# Reshaping a minibinder against a ribosomal subunit interface protein

The starting design was a helical minibinder of 81 residues that rested its second and third helices, and the loops beside them, on a helical face of its target. That target was a ribosomal subunit interface protein from *Microbulbifer*, possibly just one domain of it.

Target sequence: MIELEINAENYDLTDDLKKHIEEKFGGLDEYLNTLERARIAVSWEGGENEQSRVSTQVWGPGHQFDASDIDWQAITAIDKAHHKLLKQIRREHSREISERNRR

Starting design: MKEFEKMFKELKEKGIYDPDLIEKMIHYIFKNVDSEEDELYIVLEKLDDVDIYDPEYLKKNADEIYSLFSQAMEILKEREQ

Modelled complex:
């Protein structure tokens, strides 16, 4: 299981939003089993932007992946950042499998 | 494999703009990739380039996306023989 840290900056994290983040990011080790920790930061950008910003990191021995995105709705920003993160993880896992098989 | 076919039928019935369903289908393909030389990986890589949160992109490219999922489905079926 991934050790998950959720932070908020200028944003009220509801229980529903925390649960959504846990559901999306808690199982990332299913994609790459060396992943150990994830950090998710949610912030509200006031002023002219008026959007939620989500910044994600996930890492373990020898790996670190980062992705971020923005949206009106925090849920959507989380989902978009999560998809960007998964794309990176899938690419790296497939590369590692291929490298092992060449030996 | 029956689960992938069910998801694909659902996507065609509900319409191409369903990012959560597309991601589930991509995940299924990913779990079955053996290496970067795997023909299934070639399909996966193309699907990962799809902008799944853009409804106009998905509508314009729906036939290509369906073709990629169909290709993946045929590869997966061959492995079960």
């Amino acid at each position: 299981m991934i050790e998950l840290e959720i932070n908020a900056e200028n944003y009220d994290l509801t229980d529903d939003l925390k649960k959504h983040i846990e559901e999306k990011f808690g199982g990332l080790d299913e994609y790459l089993n060396t992943l150990e920790r994830a950090r998710i930061a949610v912030s509200w950008e006031g002023g002219e932007n008026e959007q939620s910003r989500v910044s994600t990191q996930v890492w373990g021995p020898g790996h670190q992946f980062d992705a971020s995105d923005i949206d009106w709705q925090a849920i959507t920003a989380i989902d978009k950042a999560h998809h960007k993160l998964l794309k990176q993880i899938r690419r790296e896992h497939s590369r590692e499998i291929s490298e092992r098989n060449r030996r | 494999m029956k689960e992938f076919e069910k998801m694909f039928k659902e996507l065609k019935e509900k319409g191409i703009y369903d990012p959560d369903l597309i991601e589930k289908m991509i995940h299924y393909i990913f779990k079955n990739v053996d290496s970067e030389e795997d023909e299934l990986y070639i399909v996966l890589e193309k699907l990962d380039d799809v902008d799944i949160y853009d409804p106009e992109y998905l509508k314009k490219n729906a036939d290509e996306i369906y073709s990629l999922f169909s290709q993946a489905m045929e590869i997966l079926k061959e492995r079960e023989q």

The binder's Glu23 and Asp48 formed salt bridges with the target's Arg90, while Phe30 lay against target Tyr31, Arg90 and His93. At one end of the site, binder Asp20 paired with target Lys24 and Tyr53 leaned on target Asp79, Lys80 and His83. At the other, binder Asp34 reached target Asn101.

Every structure and outcome here reflects how a predictive model saw the interface, and none was measured in a lab. Substitutions were all on the binder, and each trial was compared with the best design so far.

## Trial 1: Met7Leu, Ile26Leu, His27Phe

These three substitutions were expected to help, and they were kept. On helix 2, Phe27 gave up the histidine's hydrogen bond to target Tyr31 but packed against both Tyr31 and Glu30. Leu26 still touched target Arg90, and position 7 stayed outside the interface. The ring's broader contact may have mattered, though it was not tested alone.

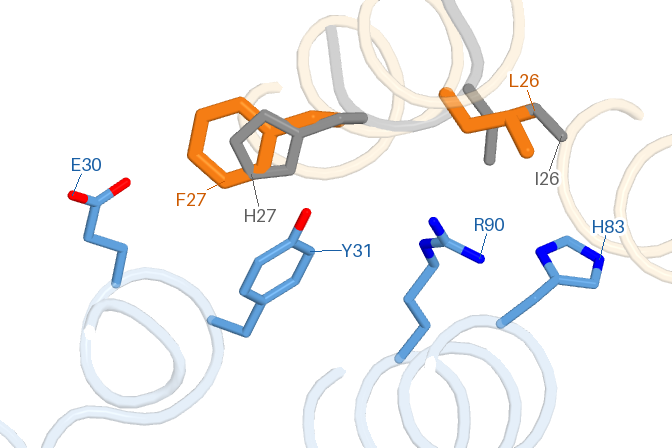
His27Phe and Ile26Leu near target Glu30, Tyr31, His83 and Arg90, with old side chains gray, new ones orange and target residues blue. Throughout, dashed lines are the polar contacts of just the one model drawn; the description keeps to bonds found in a majority of the models.

## Trial 2: Asp48Asn

Asp48Asn was expected to hurt and was dropped. This helix 3 aspartate had packed against target Lys87 and formed a salt bridge with Arg90, whereas asparagine made only a hydrogen bond to Arg90. In this setting, the neutral amide apparently offered too little in return.

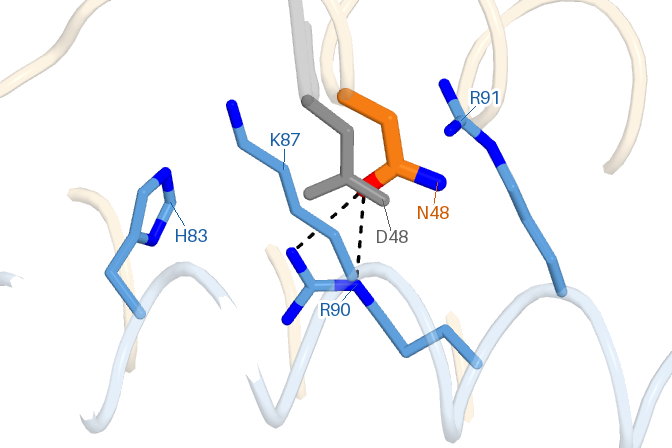
Asp48Asn with target His83, Lys87, Arg90 and Arg91.

## Trial 3: Asp20Trp, Phe30Ser, Glu37Thr

This combination was expected to hurt badly. The model could not place the binder reliably, so only the old contacts offer clues. Asp20 and Glu37 had formed salt bridges with target Lys24 and Arg102, and serine is far too small to cover the patch that Phe30 had occupied.

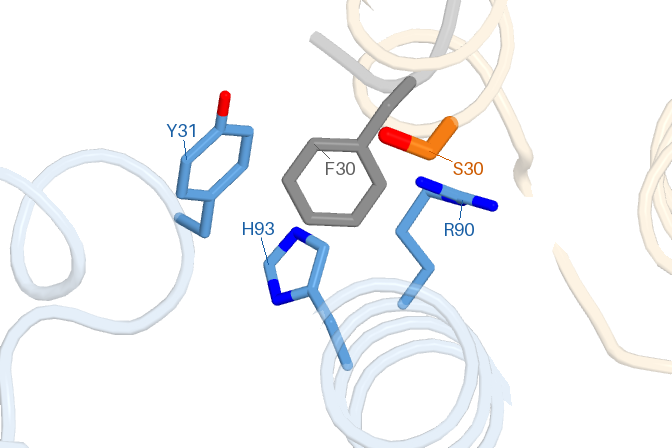
Phe30Ser beside target Tyr31, Arg90 and His93.

## Trial 4: Glu23Asp, Phe30His, Glu45Met

Together, these were expected to hurt a great deal, and the binder's position became uncertain. Glu23 had bridged target His83 and Arg90, a span aspartate may be too short for. Histidine made position 30 smaller and more polar, and methionine removed the charge that had paired with target Arg91.

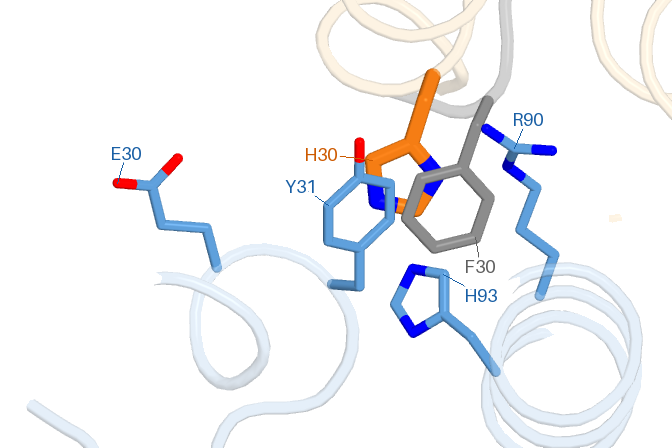
Phe30His among target Glu30, Tyr31, Arg90 and His93.

## Trial 5: Phe27Lys, Glu45Asp, Tyr53His

The expected effect was about neutral, and the set was not adopted. Lys27 preserved the packing on target Glu30 and Tyr31 and added a salt bridge to Glu30. His53 kept the tyrosine's contacts and also touched target His83, but the shorter Asp45 lost target Arg91. Gains and losses may have canceled.

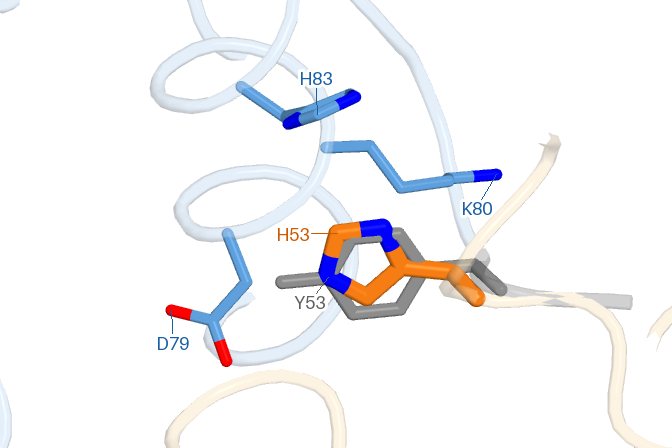
Tyr53His next to target Asp79, Lys80 and His83.

## Trial 6: Asp20His, Lys31Glu, Asp34Ser

These helix 2 substitutions were expected to hurt. His20 lost the salt bridge to target Lys24, and Glu31 lacked the lysine's faint contact with target Glu30. Ser34 still bonded to target Asn101, since that bond used the backbone. The missing salt bridge is one plausible cause.

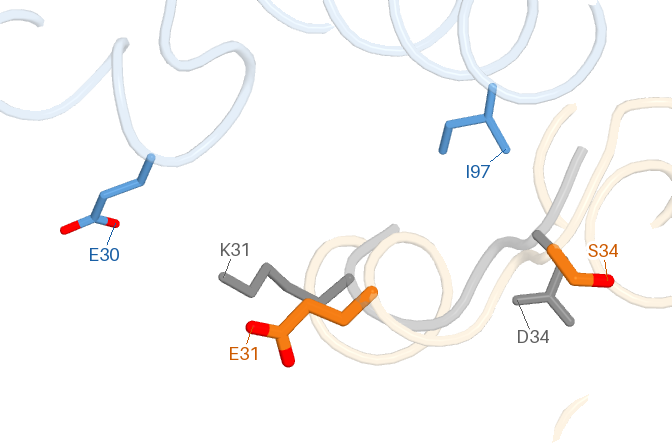
Asp34Ser and Lys31Glu, shown with target Glu30 and Ile97.

## Trial 7: Asp20Tyr, Glu23Asp, Leu44Gln

The model's verdict was that this trio would be expected to hurt. Tyr20 traded target Lys24 for packing and a hydrogen bond with Asp79. Asp23 still bonded to target His83 but no longer reached Arg90, and Gln44 left Arg90 for a hydrogen bond to target Ser94. The new bonds seemingly could not make up for a weaker hold on the two basic residues.

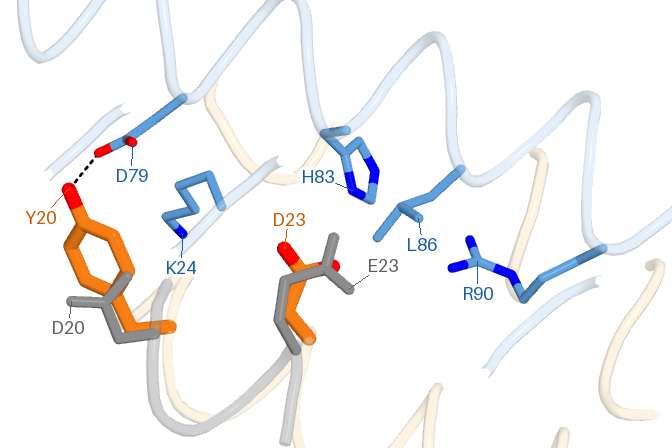
Glu23Asp and Asp20Tyr with target Lys24, Asp79, His83, Leu86 and Arg90.

## Trial 8: Glu23Ser, Asp34Gln, Asp48His

This set was expected to hurt severely, and no dependable binding position emerged. It removed three acids, including both that had formed salt bridges with target Arg90. Leaving that arginine without a countercharge may have been the problem.

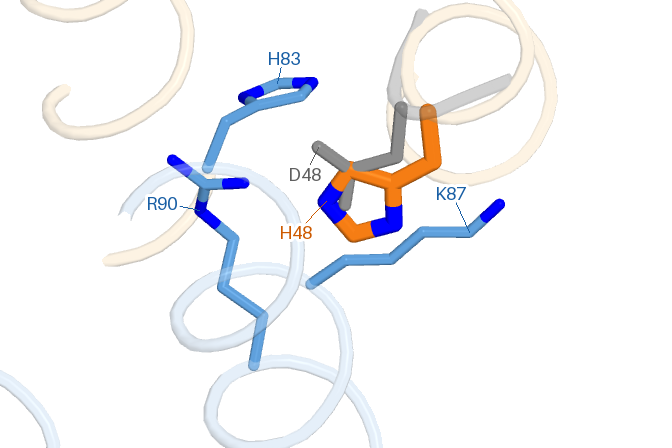
Asp48His laid onto the earlier design's pose, near target His83, Lys87 and Arg90.

## Trial 9: Asp20Asn, Glu36Ile, Tyr53Ile

Here the substitutions were expected to hurt heavily, leaving the model unsure where the binder sat. Asp20 had paired with target Lys24, Glu36 had lain along Ser94, Arg95 and Ser98, and Tyr53 had covered Asp79 and Lys80. With both ends of the interface altered, no single cause can be picked out.

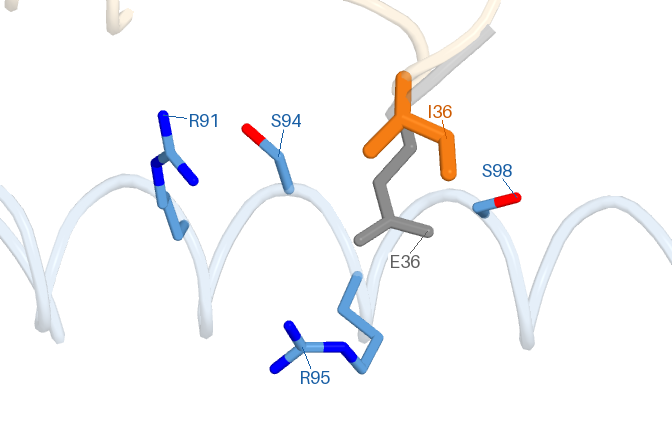
Glu36Ile beside target Arg91, Ser94, Arg95 and Ser98.

## Trial 10: Tyr41Ile, Asp48Asn

This pair was expected to help and was carried forward. On helix 3, Tyr41 had rested on target Ser94, while Ile41 found a hydrophobic partner in Ile97. Asn48 replaced the salt bridge with hydrogen bonds to target Arg90 and the backbone of Lys87, and packed against both.

Asp48Asn alone had been expected to hurt, so Tyr41Ile made the difference between the two trials. The smaller side chain perhaps let the helix settle where the amide could bond more fully.

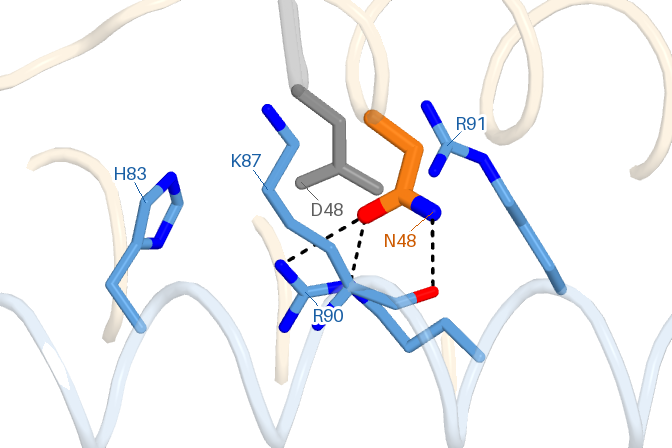
Asp48Asn amid target His83, Lys87, Arg90 and Arg91.

## Trial 11: Phe27Arg, Phe30Trp, Leu44Glu

These substitutions were expected to hurt greatly, and the predicted placement was unreliable. Both phenylalanines had packed on target Tyr31, while Leu44 had only grazed Arg90 and Ser94. Tryptophan may have been too bulky for position 30, although the two new charges could also have contributed.

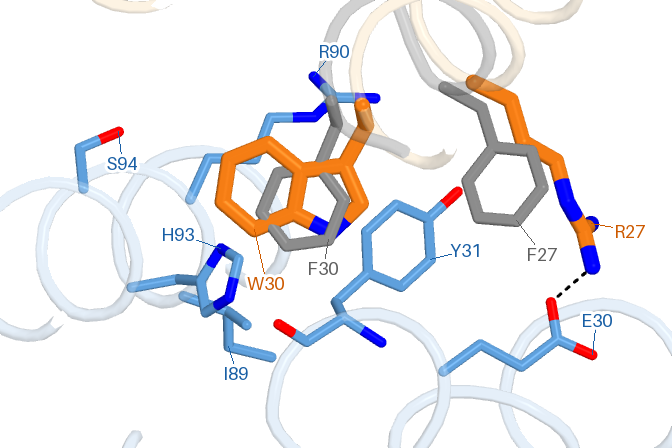
Phe30Trp and Phe27Arg with target Glu30, Tyr31, Ile89, Arg90, His93 and Ser94.

## Trial 12: Leu26Phe, Phe30Leu, Asp38Pro

The trio was expected to hurt by a wide margin. The binder shifted, with Phe26 still on target Arg90 but Leu30 touching Ser94 in place of Tyr31. Pro38 lost a marginal contact with target Asn101. Binder Glu23 and Asn48 also lost their hydrogen bonds to target His83 and Lys87, suggesting that the move cost more than its new contacts returned.

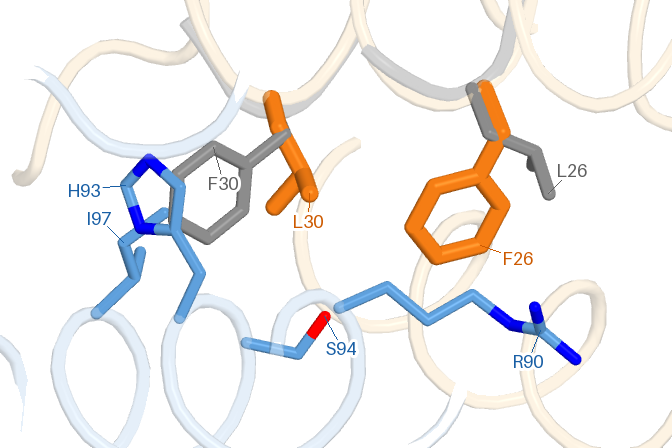
Phe30Leu and Leu26Phe, with the old binder laid onto the new pose, near target Arg90, His93, Ser94 and Ile97.

## Trial 13: Arg79His

On its own, Arg79His was expected to help, so it was retained. Neither side chain at this helix 4 position steadily touched the target. Elsewhere, binder Asp34 gained a salt bridge to target Arg100 and Ser35 lost a backbone bond to Asn101. The contacts do not explain how the substitution acted.

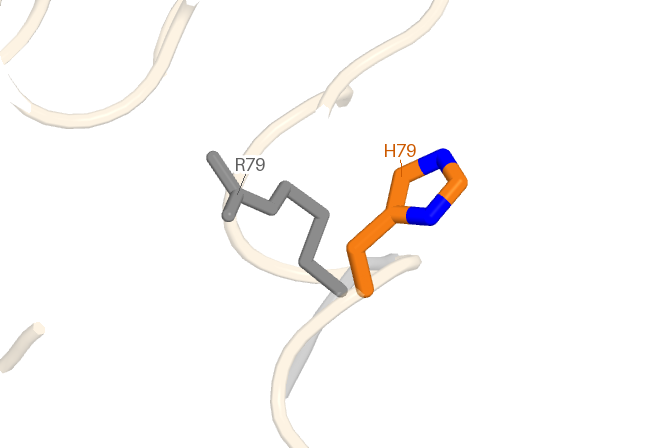
Arg79His on the binder, with no target residue close enough to draw.

## Trial 14: Asp34Glu, Glu36Ile, Glu37Gly

All three together were expected to help and joined the best design so far. Glu34 kept the salt bridge to target Arg100 and exchanged a hydrogen bond with His93 for packing on Ile97, plausibly thanks to its extra carbon. By then, Glu36 and Glu37 had no steady target contacts. Ile36 made none either, and Gly37 just brushed target Asn101. Nearby, binder Asp38 gained a hydrogen bond to target Ser98.

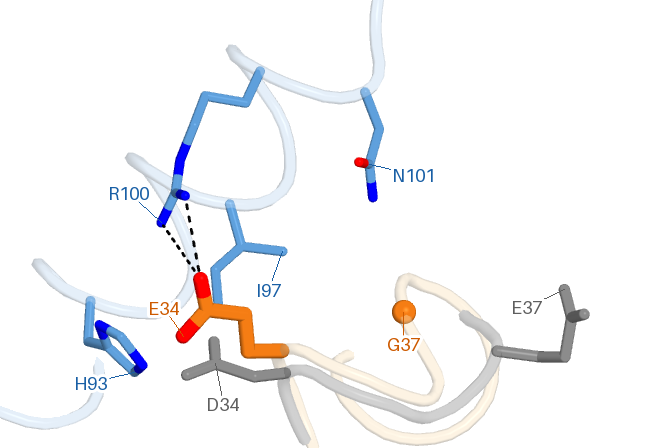
Asp34Glu and Glu37Gly near target His93, Ile97, Arg100 and Asn101.

## Trial 15: Asp49Ser, Pro55Lys, Lys60Asn, Gln71Lys

This group was expected to help and was kept. Ser49 surrendered a salt bridge to target Arg91 and only skimmed Lys87, while the three helix 4 positions stayed clear of the target. However, the binder's loop gained backbone hydrogen bonds, from Val50 to target His83 and Lys87 and from Ile52 to His83. A better-seated loop may explain the gain, but no one substitution can be credited.

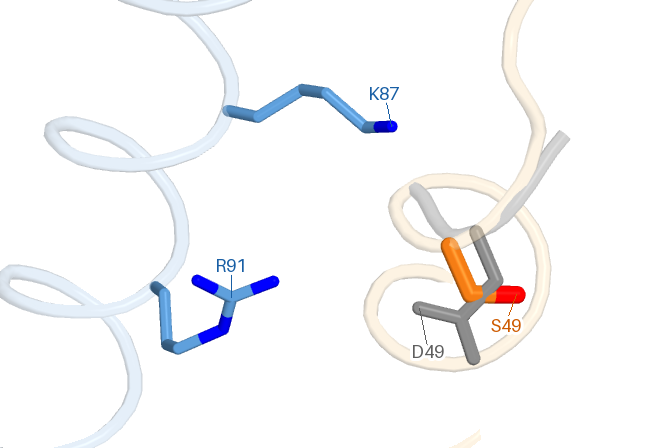
Asp49Ser with target Lys87 and Arg91.

## Trial 16: Phe27Arg, Phe30Leu, Glu45Gln, Ser49Leu

These four were expected to hurt sharply and were discarded. Arg27 stayed on target Tyr31 and formed a salt bridge with Glu30, and Leu30 kept the phenylalanine's partners. Positions 45 and 49 had little contact before or after. Binder Leu44 lost target Arg90, and Val50 lost its bond to target Lys87. These changes hardly explain so large a drop, though leucine may fill position 30 less well than a flat ring.

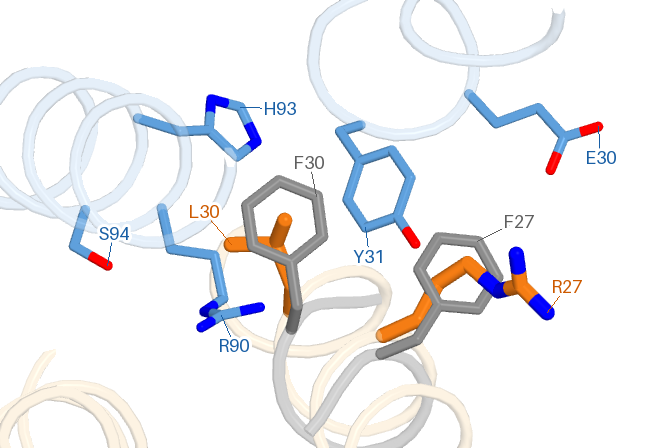
Phe30Leu and Phe27Arg among target Glu30, Tyr31, Arg90, His93 and Ser94.

## The final design

The best design overall came from trial 15 and combined the substitutions of trials 1, 10, 13, 14 and 15. It was predicted to be far better than the start, with a confidently modelled interface.

Final design: MKEFEKLFKELKEKGIYDPDLIEKMLFYIFKNVESIGDELIIVLEKLNSVDIYDKEYLKNNADEIYSLFSKAMEILKEHEQ

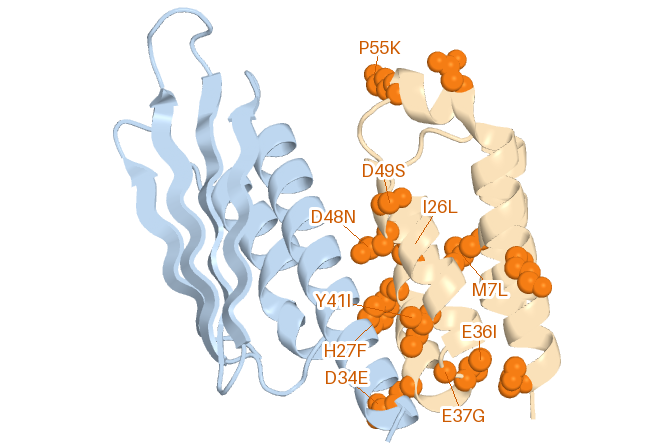
The final complex, with the target pale blue, the binder pale orange and side chains that differ from the start as orange spheres.

## What this target wants

The predictions favored surrounding target Arg90 with binder Glu23 for charge, Asn48 for hydrogen bonding, and Leu26, Phe30 and Leu44 for packing. They also favored Asp20 opposite target Lys24, and a side chain long enough to cover target Glu30 and Tyr31 at position 27, where phenylalanine served and lysine appeared tolerable.

Toward one end, the preferred arrangement put binder Ile41 and Glu34 against target Ile97, with Glu34 also pairing with Arg100. Toward the other, the binder's loop offered backbone hydrogen bonds to target His83 and Lys87, and a ring at position 53 covered Asp79 and Lys80.

The predictions argued against replacing binder Phe30, shortening Glu23 or removing the charge of Asp20. Every such variant was expected to hurt, although each carried other substitutions too. They also cautioned against using Asn48 while Tyr41 remained, since the amide was favored only alongside Ile41.